# Editing a minibinder against 2-iminobutanoate/2-iminopropanoate deaminase

The target is 2-iminobutanoate/2-iminopropanoate deaminase, an enzyme that clears reactive intermediates of amino acid metabolism.

Target sequence: MKTVINTNNAPAPIGPYSQAIRAGNFLFASGQIAINPANGELVLDDIKTETKQVMENINAILTEAGIDFSHIVKTSIFLKDMQNFALVNEVYGTYFSDNFPARETVQVAALPKNVNVEITVTAFKP

The site is made almost entirely of loops, including the target's stretches from T7 to Y17, G31 to E41 and A110 to N114, with E118 on a neighboring strand. The binder is an 80-residue protein with a helix and a set of strands facing these loops.

Starting binder: MTITYETDSLADLFAAFDDAVALARERLRDDDYTEAPVEMGGGAMSVLYFDRDGDLLAEVDASSFYPDDRLRFRLELIFN

Folding the sequences together gives this model.
């Protein structure tokens, strides 16, 4: 059974996609960028602050689905500049305690609104 | 220069997005630009315009937000 996950506490979809889909015990979330959903403004003061907003948008989606970061099994991190990896990784790591998700991090040519970080997650909760 | 349009209609957002892309192409017609559409999750959709050195000339951005917990859309056309 496929269920759409939607919350006002993360940016709404503006195309033919969902914030996340629950399929059985799995949750598949669309990638998140650092838009503050309350005012539509980008949070780009510095790379750590940007990454925190991304993770908080992910948290809002997980919360709507009734799960948390401990249920994430896979992440993908998309960076405009790989030089930011260490700082992004520092913030990302504060959201996990152990049993870390599978992950890749790659540099991309561009991201929406010319942001520096996009992160997508897949979660599992039996 | 920034041109901003807000609406509660997704259809109006898409129409404005298309108009903004047309305007960007017309204004940059004499430039050697690369047009990079970027449509990913996270409530944003963009077309970015780069010169041959990789510097950003313009962007057309669409995004969503919830002023007073009500869904709104914003289009921005930005020339650098």
């Amino acid at each position: 059974m496929k269920t759409v996950i939607n919350t006002n506490n993360a940016p709404a979809p503006i195309g033919p996609y969902s914030q996340a889909i629950r399929a059985g015990n799995f949750l598949f979330a669309s990638g998140q960028i650092a838009i503050n959903p309350a005012n539509g403004e980008l949070v780009l003061d510095d790379i750590k602050t940007e990454t925190k907003q991304v993770m908080e948008n992910i948290n809002a989606i997980l919360t709507e689905a009734g799960i948390d970061f401990s249920h994430i099994v896979k992440t993908s991190i998309f960076l405009k500049d790989m030089q930011n990896f260490a700082l992004v990784n520092e913030v990302y790591g504060t959201y996990f305690s152990d049993n870390f998700p599978a992950r890749e991090t790659v540099q991309v040519a561009a991201l929406p609104k010319n942001v520096n970080v996009e992160i997508t997650v897949t979660a599992f909760k039996p | 220069m920034t041109i901003t349009y807000e609406t509660d209609s997704l259809a109006d957002l898409f129409a404005a997005f298309d108009d903004a892309v047309a305007l960007a192409r017309e204004r940059l017609r004499d430039d050697d630009y690369t047009e990079a559409p970027v449509e990913m999750g996270g409530g944003a959709m963009s077309v970015l315009y780069f010169d041959r050195d990789g510097d950003l000339l313009a962007e057309v951005d669409a995004s969503s937000f919830y002023p007073d917990d009500r869904l709104r859309f914003r289009l921005e056309l930005i020339f650098n």

Every structure and binding outcome described here comes from a predictive model, not from experiment. Each trial edits the binder and is compared with the template, meaning the best design so far.

## Trial 1: G41I/S64W

The binder's loop residue G41 only grazes the target's Y17, S30, G31 and E118. On strand 4, S64 rests against the target's A12 and hydrogen-bonds to its backbone.

The pair is strongly disfavored by the calculation, which finds no reliable placement for the binder. Both edits add bulk close to the target, so crowding is plausible, but either could be responsible.

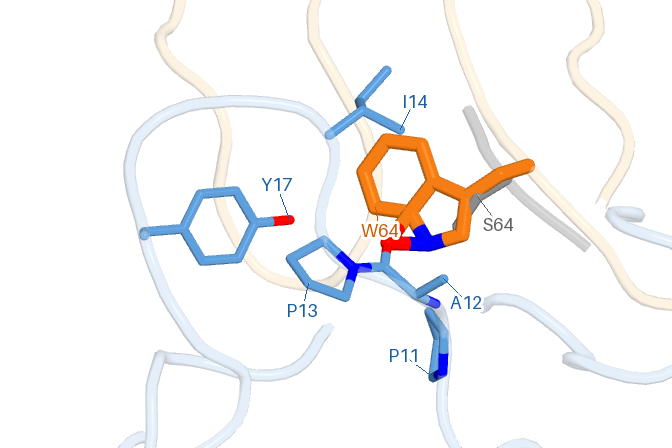
The S64W edit, with the old side chain in gray, the new one in orange and the target's P11, A12, P13, I14 and Y17 in blue. The close-ups each come from a single predicted structure, whose polar contacts are dashed; the text follows the consensus of the predictions, so the two can differ.

## Trial 2: V38M/G43W

V38, on binder strand 2, lies against the target's A110, L111 and P112. The backbone of loop residue G43 hydrogen-bonds to the target's Y17.

Predicted affinity is lower, and the model cannot settle on a bound arrangement. Tryptophan may not fit where glycine sat, although the longer methionine could also contribute.

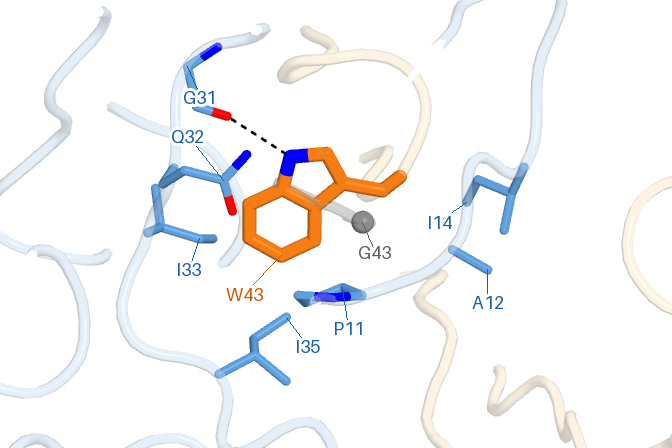
G43W near the target's I14, G31, Q32, I33 and I35.

## Trial 3: E39P

The binder's E39 is a loop residue in faint contact with the target's G15 and P16.

The calculation rates the variant about level with the template, which is retained. Proline brushes the target's P112, and the binder's M40 loses contact with the target's E118. The glutamate side chain apparently contributes little.

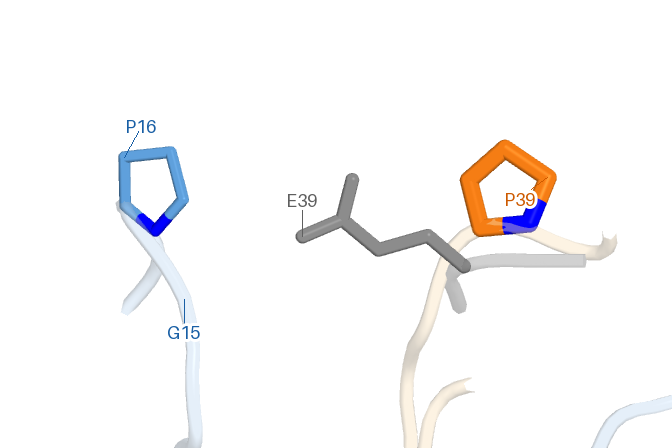
E39P beside the target's G15 and P16.

## Trial 4: D61W/Y66I

D61, on binder strand 4, lies against the target's K113. Loop residue Y66 touches the target's N8 and A12 and shares a backbone hydrogen bond with its P37.

Predicted affinity is essentially unchanged, and the template stays. W61 reaches the target's L42 as well as K113, while I66 keeps N8 and the backbone bond but loses A12. Elsewhere the binder gains contacts with the target's I14 and A110 and gives up some with P112. Gains and losses may cancel.

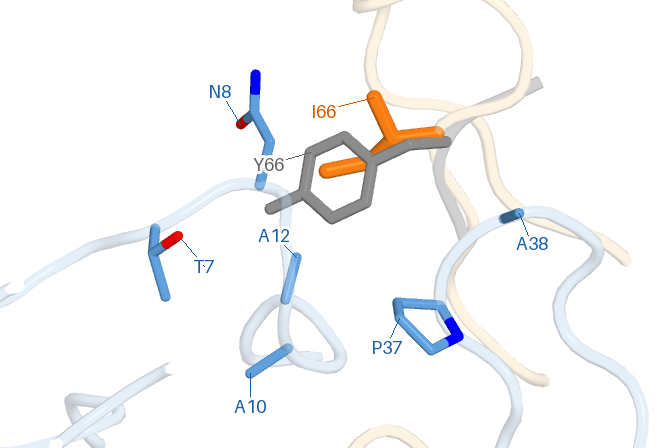
Y66I near the target's N8, A12 and P37.

## Trial 5: M40H/G42H

In the binder loop after strand 2, M40 contacts the target's P112 and E118, and G42 forms a backbone hydrogen bond with the target's G31.

By the model, this variant is less likely to bind. H40 preserves the methionine's contacts. H42 touches the target's Q19, S30 and Q32 and bonds to the Q19 backbone, but the bond to G31 is gone. That exchange may be a poor one, though the two edits are not separated.

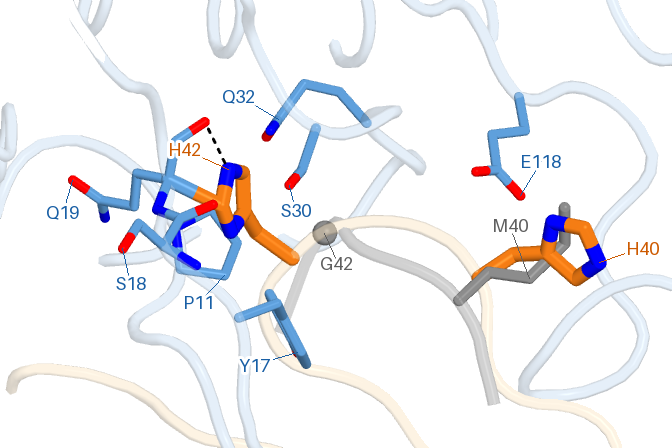
M40H/G42H with the target's Y17, Q19, S30, Q32 and E118.

## Trial 6: Y66F

This edit removes the hydroxyl from the binder's Y66, which sits against the target's N8 and A12 and bonds to P37 through its backbone.

The calculation favors it, and Y66F is carried into the template. Phenylalanine makes the same contacts, so they do not explain the gain. One possibility is that the hydroxyl sheds water on binding without finding a good partner.

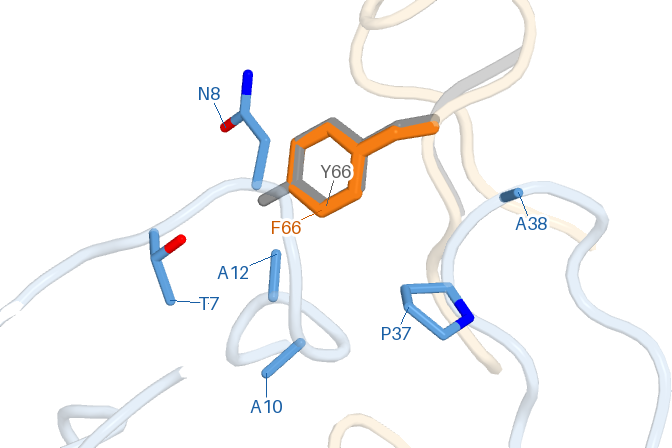
Y66F with the target's N8, A12 and P37.

## Trial 7: A44D

A44, on binder strand 3, sets its methyl group against the target's K113.

Predicted affinity falls. D44 still touches K113, reaches the target's I33 and I35, and makes a backbone hydrogen bond to Y17. However, the binder's S63 loses both its packing and its hydrogen bond with K113. A carboxylate beside two isoleucines is probably costly, even with a lysine nearby.

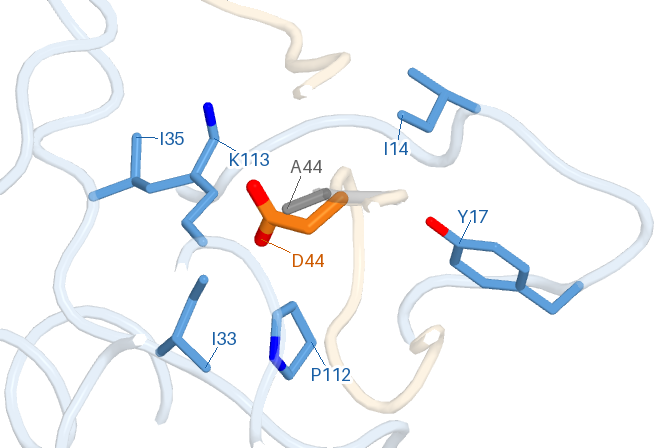
A44D among the target's Y17, I33, I35 and K113.

## Trial 8: A44S

Serine adds just a hydroxyl to the binder's A44, the neighbor of the target's K113.

This too is disfavored by the calculation. S44 keeps the contact, but the hydrogen bond from the binder's S63 to K113 again disappears. Together, the two substitutions suggest that a polar group here disturbs the way the lysine is held.

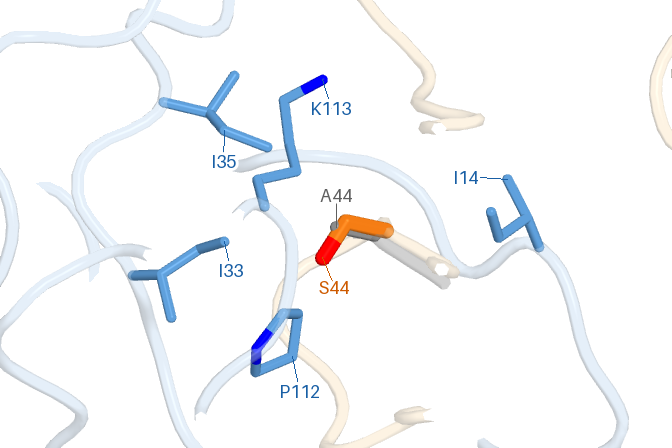
A44S near the target's I33, I35 and K113.

## Trial 9: F66R

Arginine replaces the binder's F66, whose ring lies against the target's N8 and A12.

The model finds the variant less likely to bind. R66 hydrogen-bonds to N8, keeps the backbone bond to P37 and adds one to the target's A38. It leaves A12, which the binder's L71 now touches, and the binder's D69 loses a hydrogen bond to N8. The new polar contacts seem not to compensate for the missing ring and the displaced bond.

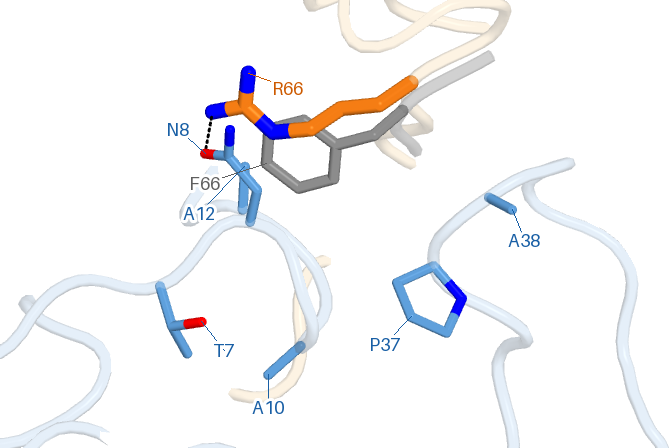
F66R with the target's N8, A12, P37 and A38.

## Trial 10: E39P/M40E

In the current template, the binder's E39 skims the target's G15, P16 and P112, while M40 lies against L111, P112 and E118.

Predicted affinity is higher, and both edits enter the template. P39 makes only faint contact with P112, and E40 now rests against the target's Y17. The binder's S63 keeps its hydrogen bond to K113 but no longer packs against it. E39P alone made little difference in trial 3, which points toward M40E or the combination, perhaps with proline stiffening the loop. M40E is not tested alone.

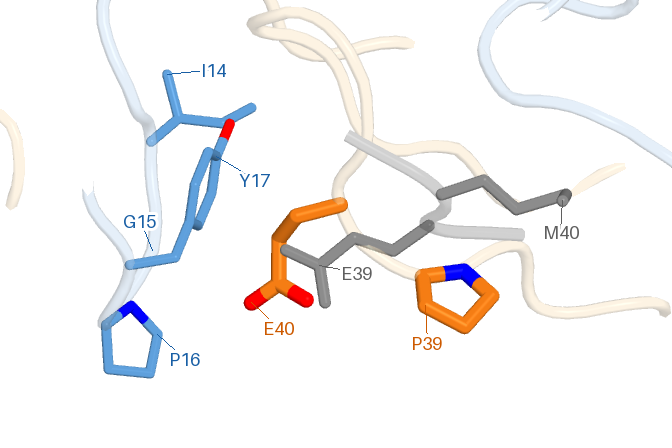
E39P/M40E, with the old binder superimposed on the new pose, near the target's I14, G15, P16 and Y17.

## Trial 11: L10Q/S64F

L10, on binder helix 1, contacts the target's I14. S64 touches the target's A12 and bonds to its backbone.

Predicted affinity drops sharply. Q10 trades its nonpolar contact for hydrogen bonds to the backbone of the target's P13 and G15. F64 reaches the target's P11, A12, I35, P37 and G40 but cannot make serine's hydrogen bond. Meanwhile, the binder's F65 stops packing on the target's N39 and G40, and F66 leaves A12. As in trial 1, a large ring at 64 may crowd the site, but the partner edit again prevents a firm conclusion.

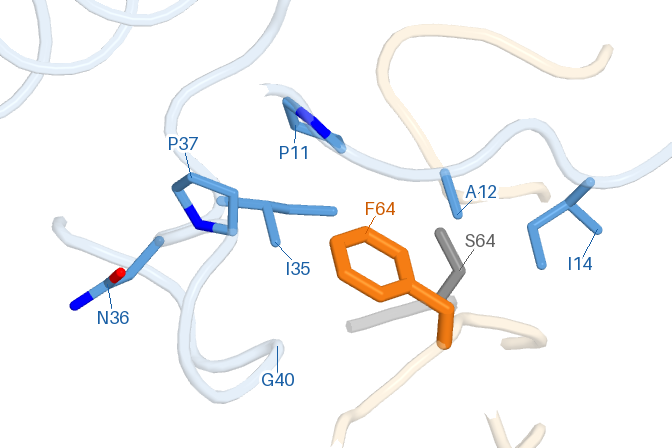
S64F among the target's P11, A12, I35, P37 and G40.

## Trial 12: A62G/F66M

A62, on binder strand 4, is only lightly in touch with the target's I14. F66 covers the target's N8 and A12.

The calculation disfavors the pair. G62 remains at the fringe of I14, and M66 keeps N8 and the backbone bond to P37 but loses A12. Hydrogen bonds from the binder's D69 to N8 and from its R74 to the target's G40 also disappear. Methionine may fill the ring's space poorly, and glycine may loosen the strand.

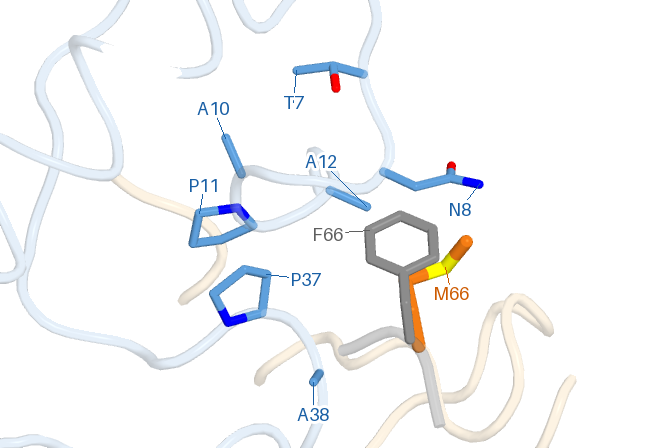
F66M near the target's N8, A12 and P37.

## Trial 13: G42F/F65G

The binder's G42 bonds backbone to backbone with the target's G31, and F65, on strand 4, lies across the target's N39 and G40.

By the model, the variant is far less likely to bind, and no dependable complex emerges. One edit adds a ring where backbones meet closely, and the other removes a ring from the interface. Either could account for the result.

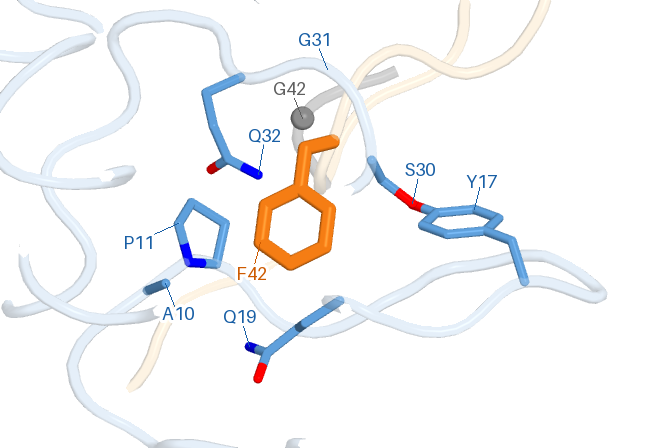
G42F near the target's Y17, Q19, S30, G31 and Q32.

## Trial 14: F73N

F73, on binder strand 5, is one of several nonpolar residues against the target's I14.

This single edit is strongly disfavored by the calculation. N73 makes no consistent contact with the target. The binder's L10 also loses I14, and S64 loses its bond to the target's A12. New contacts from the binder's L13 to I14 and F65 to P37 do not compensate. The phenyl ring probably both covers I14 and supports the surrounding binder residues.

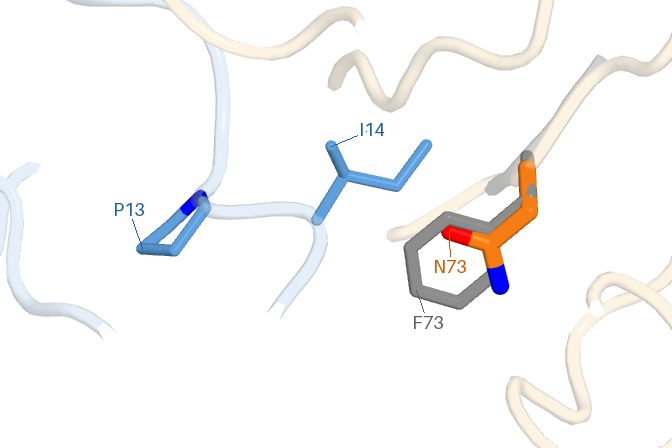
F73N beside the target's P13 and I14.

## Trial 15: M45E

M45, on binder strand 3, also lies against the target's I14.

Predicted affinity hardly moves, and the template keeps methionine. E45 has only marginal contact with I14. The neighbors of this isoleucine evidently differ in importance, with M45 mattering much less than F73.

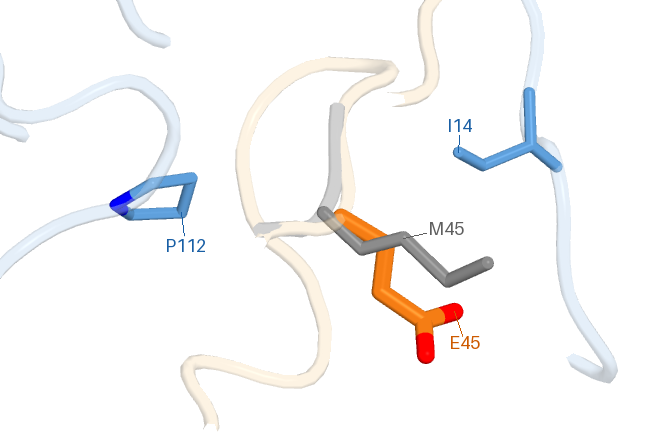
M45E with the target's I14 and P112.

## Trial 16: A44H/S63A

Both binder residues meet the target's K113: A44 by packing, and S63, on strand 4, by a hydrogen bond.

Predicted affinity is much lower, and the binder's position becomes uncertain. Alanine cannot make serine's side-chain bond, and histidine brings bulk and polarity to position 44. This agrees with trials 7 and 8, although the share of each edit is unknown.

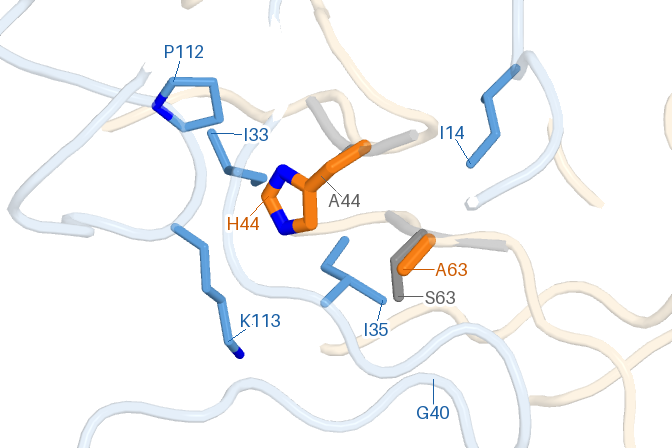
A44H/S63A near the target's I33, I35, P112 and K113.

## Trial 17: D61Y/F66I

The binder's D61 contacts the target's K113, while F66 contacts N8, A12 and P37.

The calculation strongly disfavors the pair and yields no trustworthy bound structure. Removing an acid near the lysine and a ring near A12 could both be costly. Yet the similar pair in trial 4 was tolerated on an earlier template, and the contacts do not explain the difference.

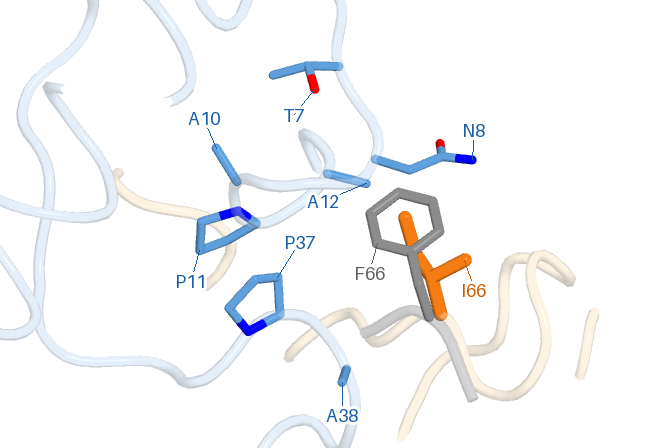
F66I with the target's N8, A12 and P37.

## Trial 18: E76P

E76, on binder strand 5, forms a salt bridge with the target's K113.

The variant is much less likely to bind, according to the model. P76 scarcely reaches the lysine, and the binder's S63 now touches K113 without hydrogen-bonding to it. Losing the charge pair is a likely cause, but proline also lacks a backbone NH and may distort the strand.

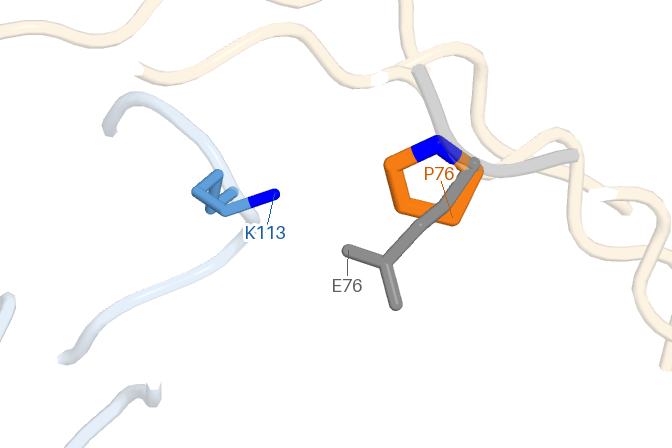
E76P beside the target's K113.

## Trial 19: F14H

F14, on binder helix 1, packed against the target's I14 in the starting design but makes only slight contact in the current template.

The edit is favored by the calculation and is kept. H14 hydrogen-bonds to the backbone of the target's I14, and the binder's L13 gains a contact with that residue. Histidine appears to retain a flat ring while supplying a polar partner that phenylalanine could not.

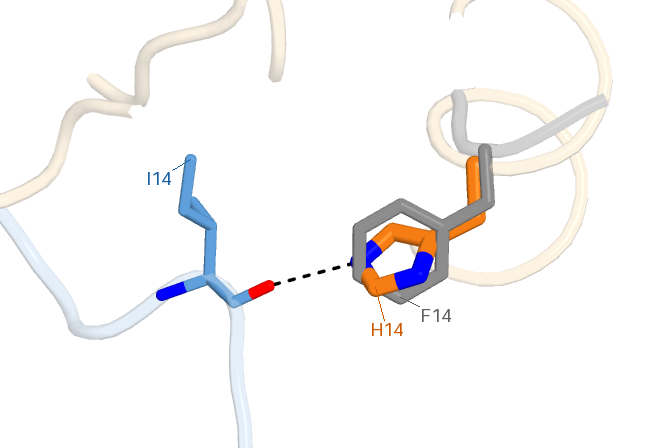
F14H beside the target's I14.

## The resulting design

The best design carries F14H/E39P/M40E/Y66F. Its predicted affinity is far higher than that of the starting binder, and the model is confident of its interface.

Final binder: MTITYETDSLADLHAAFDDAVALARERLRDDDYTEAPVPEGGGAMSVLYFDRDGDLLAEVDASSFFPDDRLRFRLELIFN

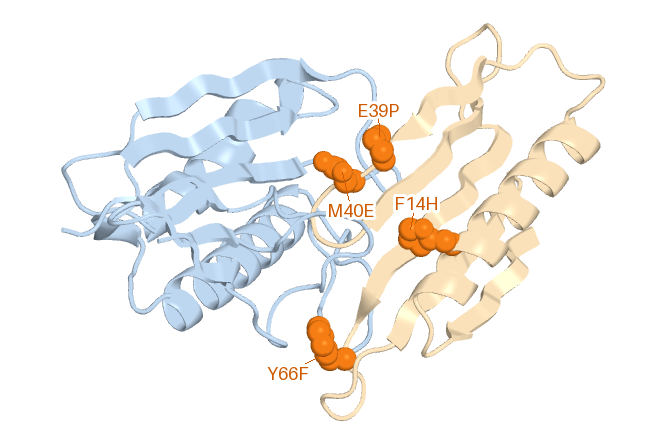
The whole final complex, with the target in pale blue, the binder in pale orange and side chains that differ from the start as orange spheres.

## What this target wants from a binder

The predictions favor nonpolar cover for the target's I14, above all from the binder's F73, accompanied by L10 and L13. Histidine at binder position 14 adds a bond to the adjacent target backbone, while position 45 tolerates glutamate.

Around the target's K113, they favor a small nonpolar residue at binder position 44, a hydrogen-bonding serine at 63 and an acid at 76. Polar side chains at 44 and proline at 76 are best avoided.

Against the target's N8 and A12, phenylalanine at binder position 66 is preferred to tyrosine or arginine. Nearby, the binder's S64 bonds to A12, while F65 and R74 engage the target's N39 to E41 stretch. The binder's V38 covers A110 to P112, though none of these four residues is tested alone.

Finally, the model favors proline and glutamate together at binder positions 39 and 40, with E40 against the target's Y17. Every variant that enlarges the binder's G41, G42, G43 or S64 has lower predicted affinity. Each includes a second edit, so the evidence is indirect, but it argues for keeping these positions small.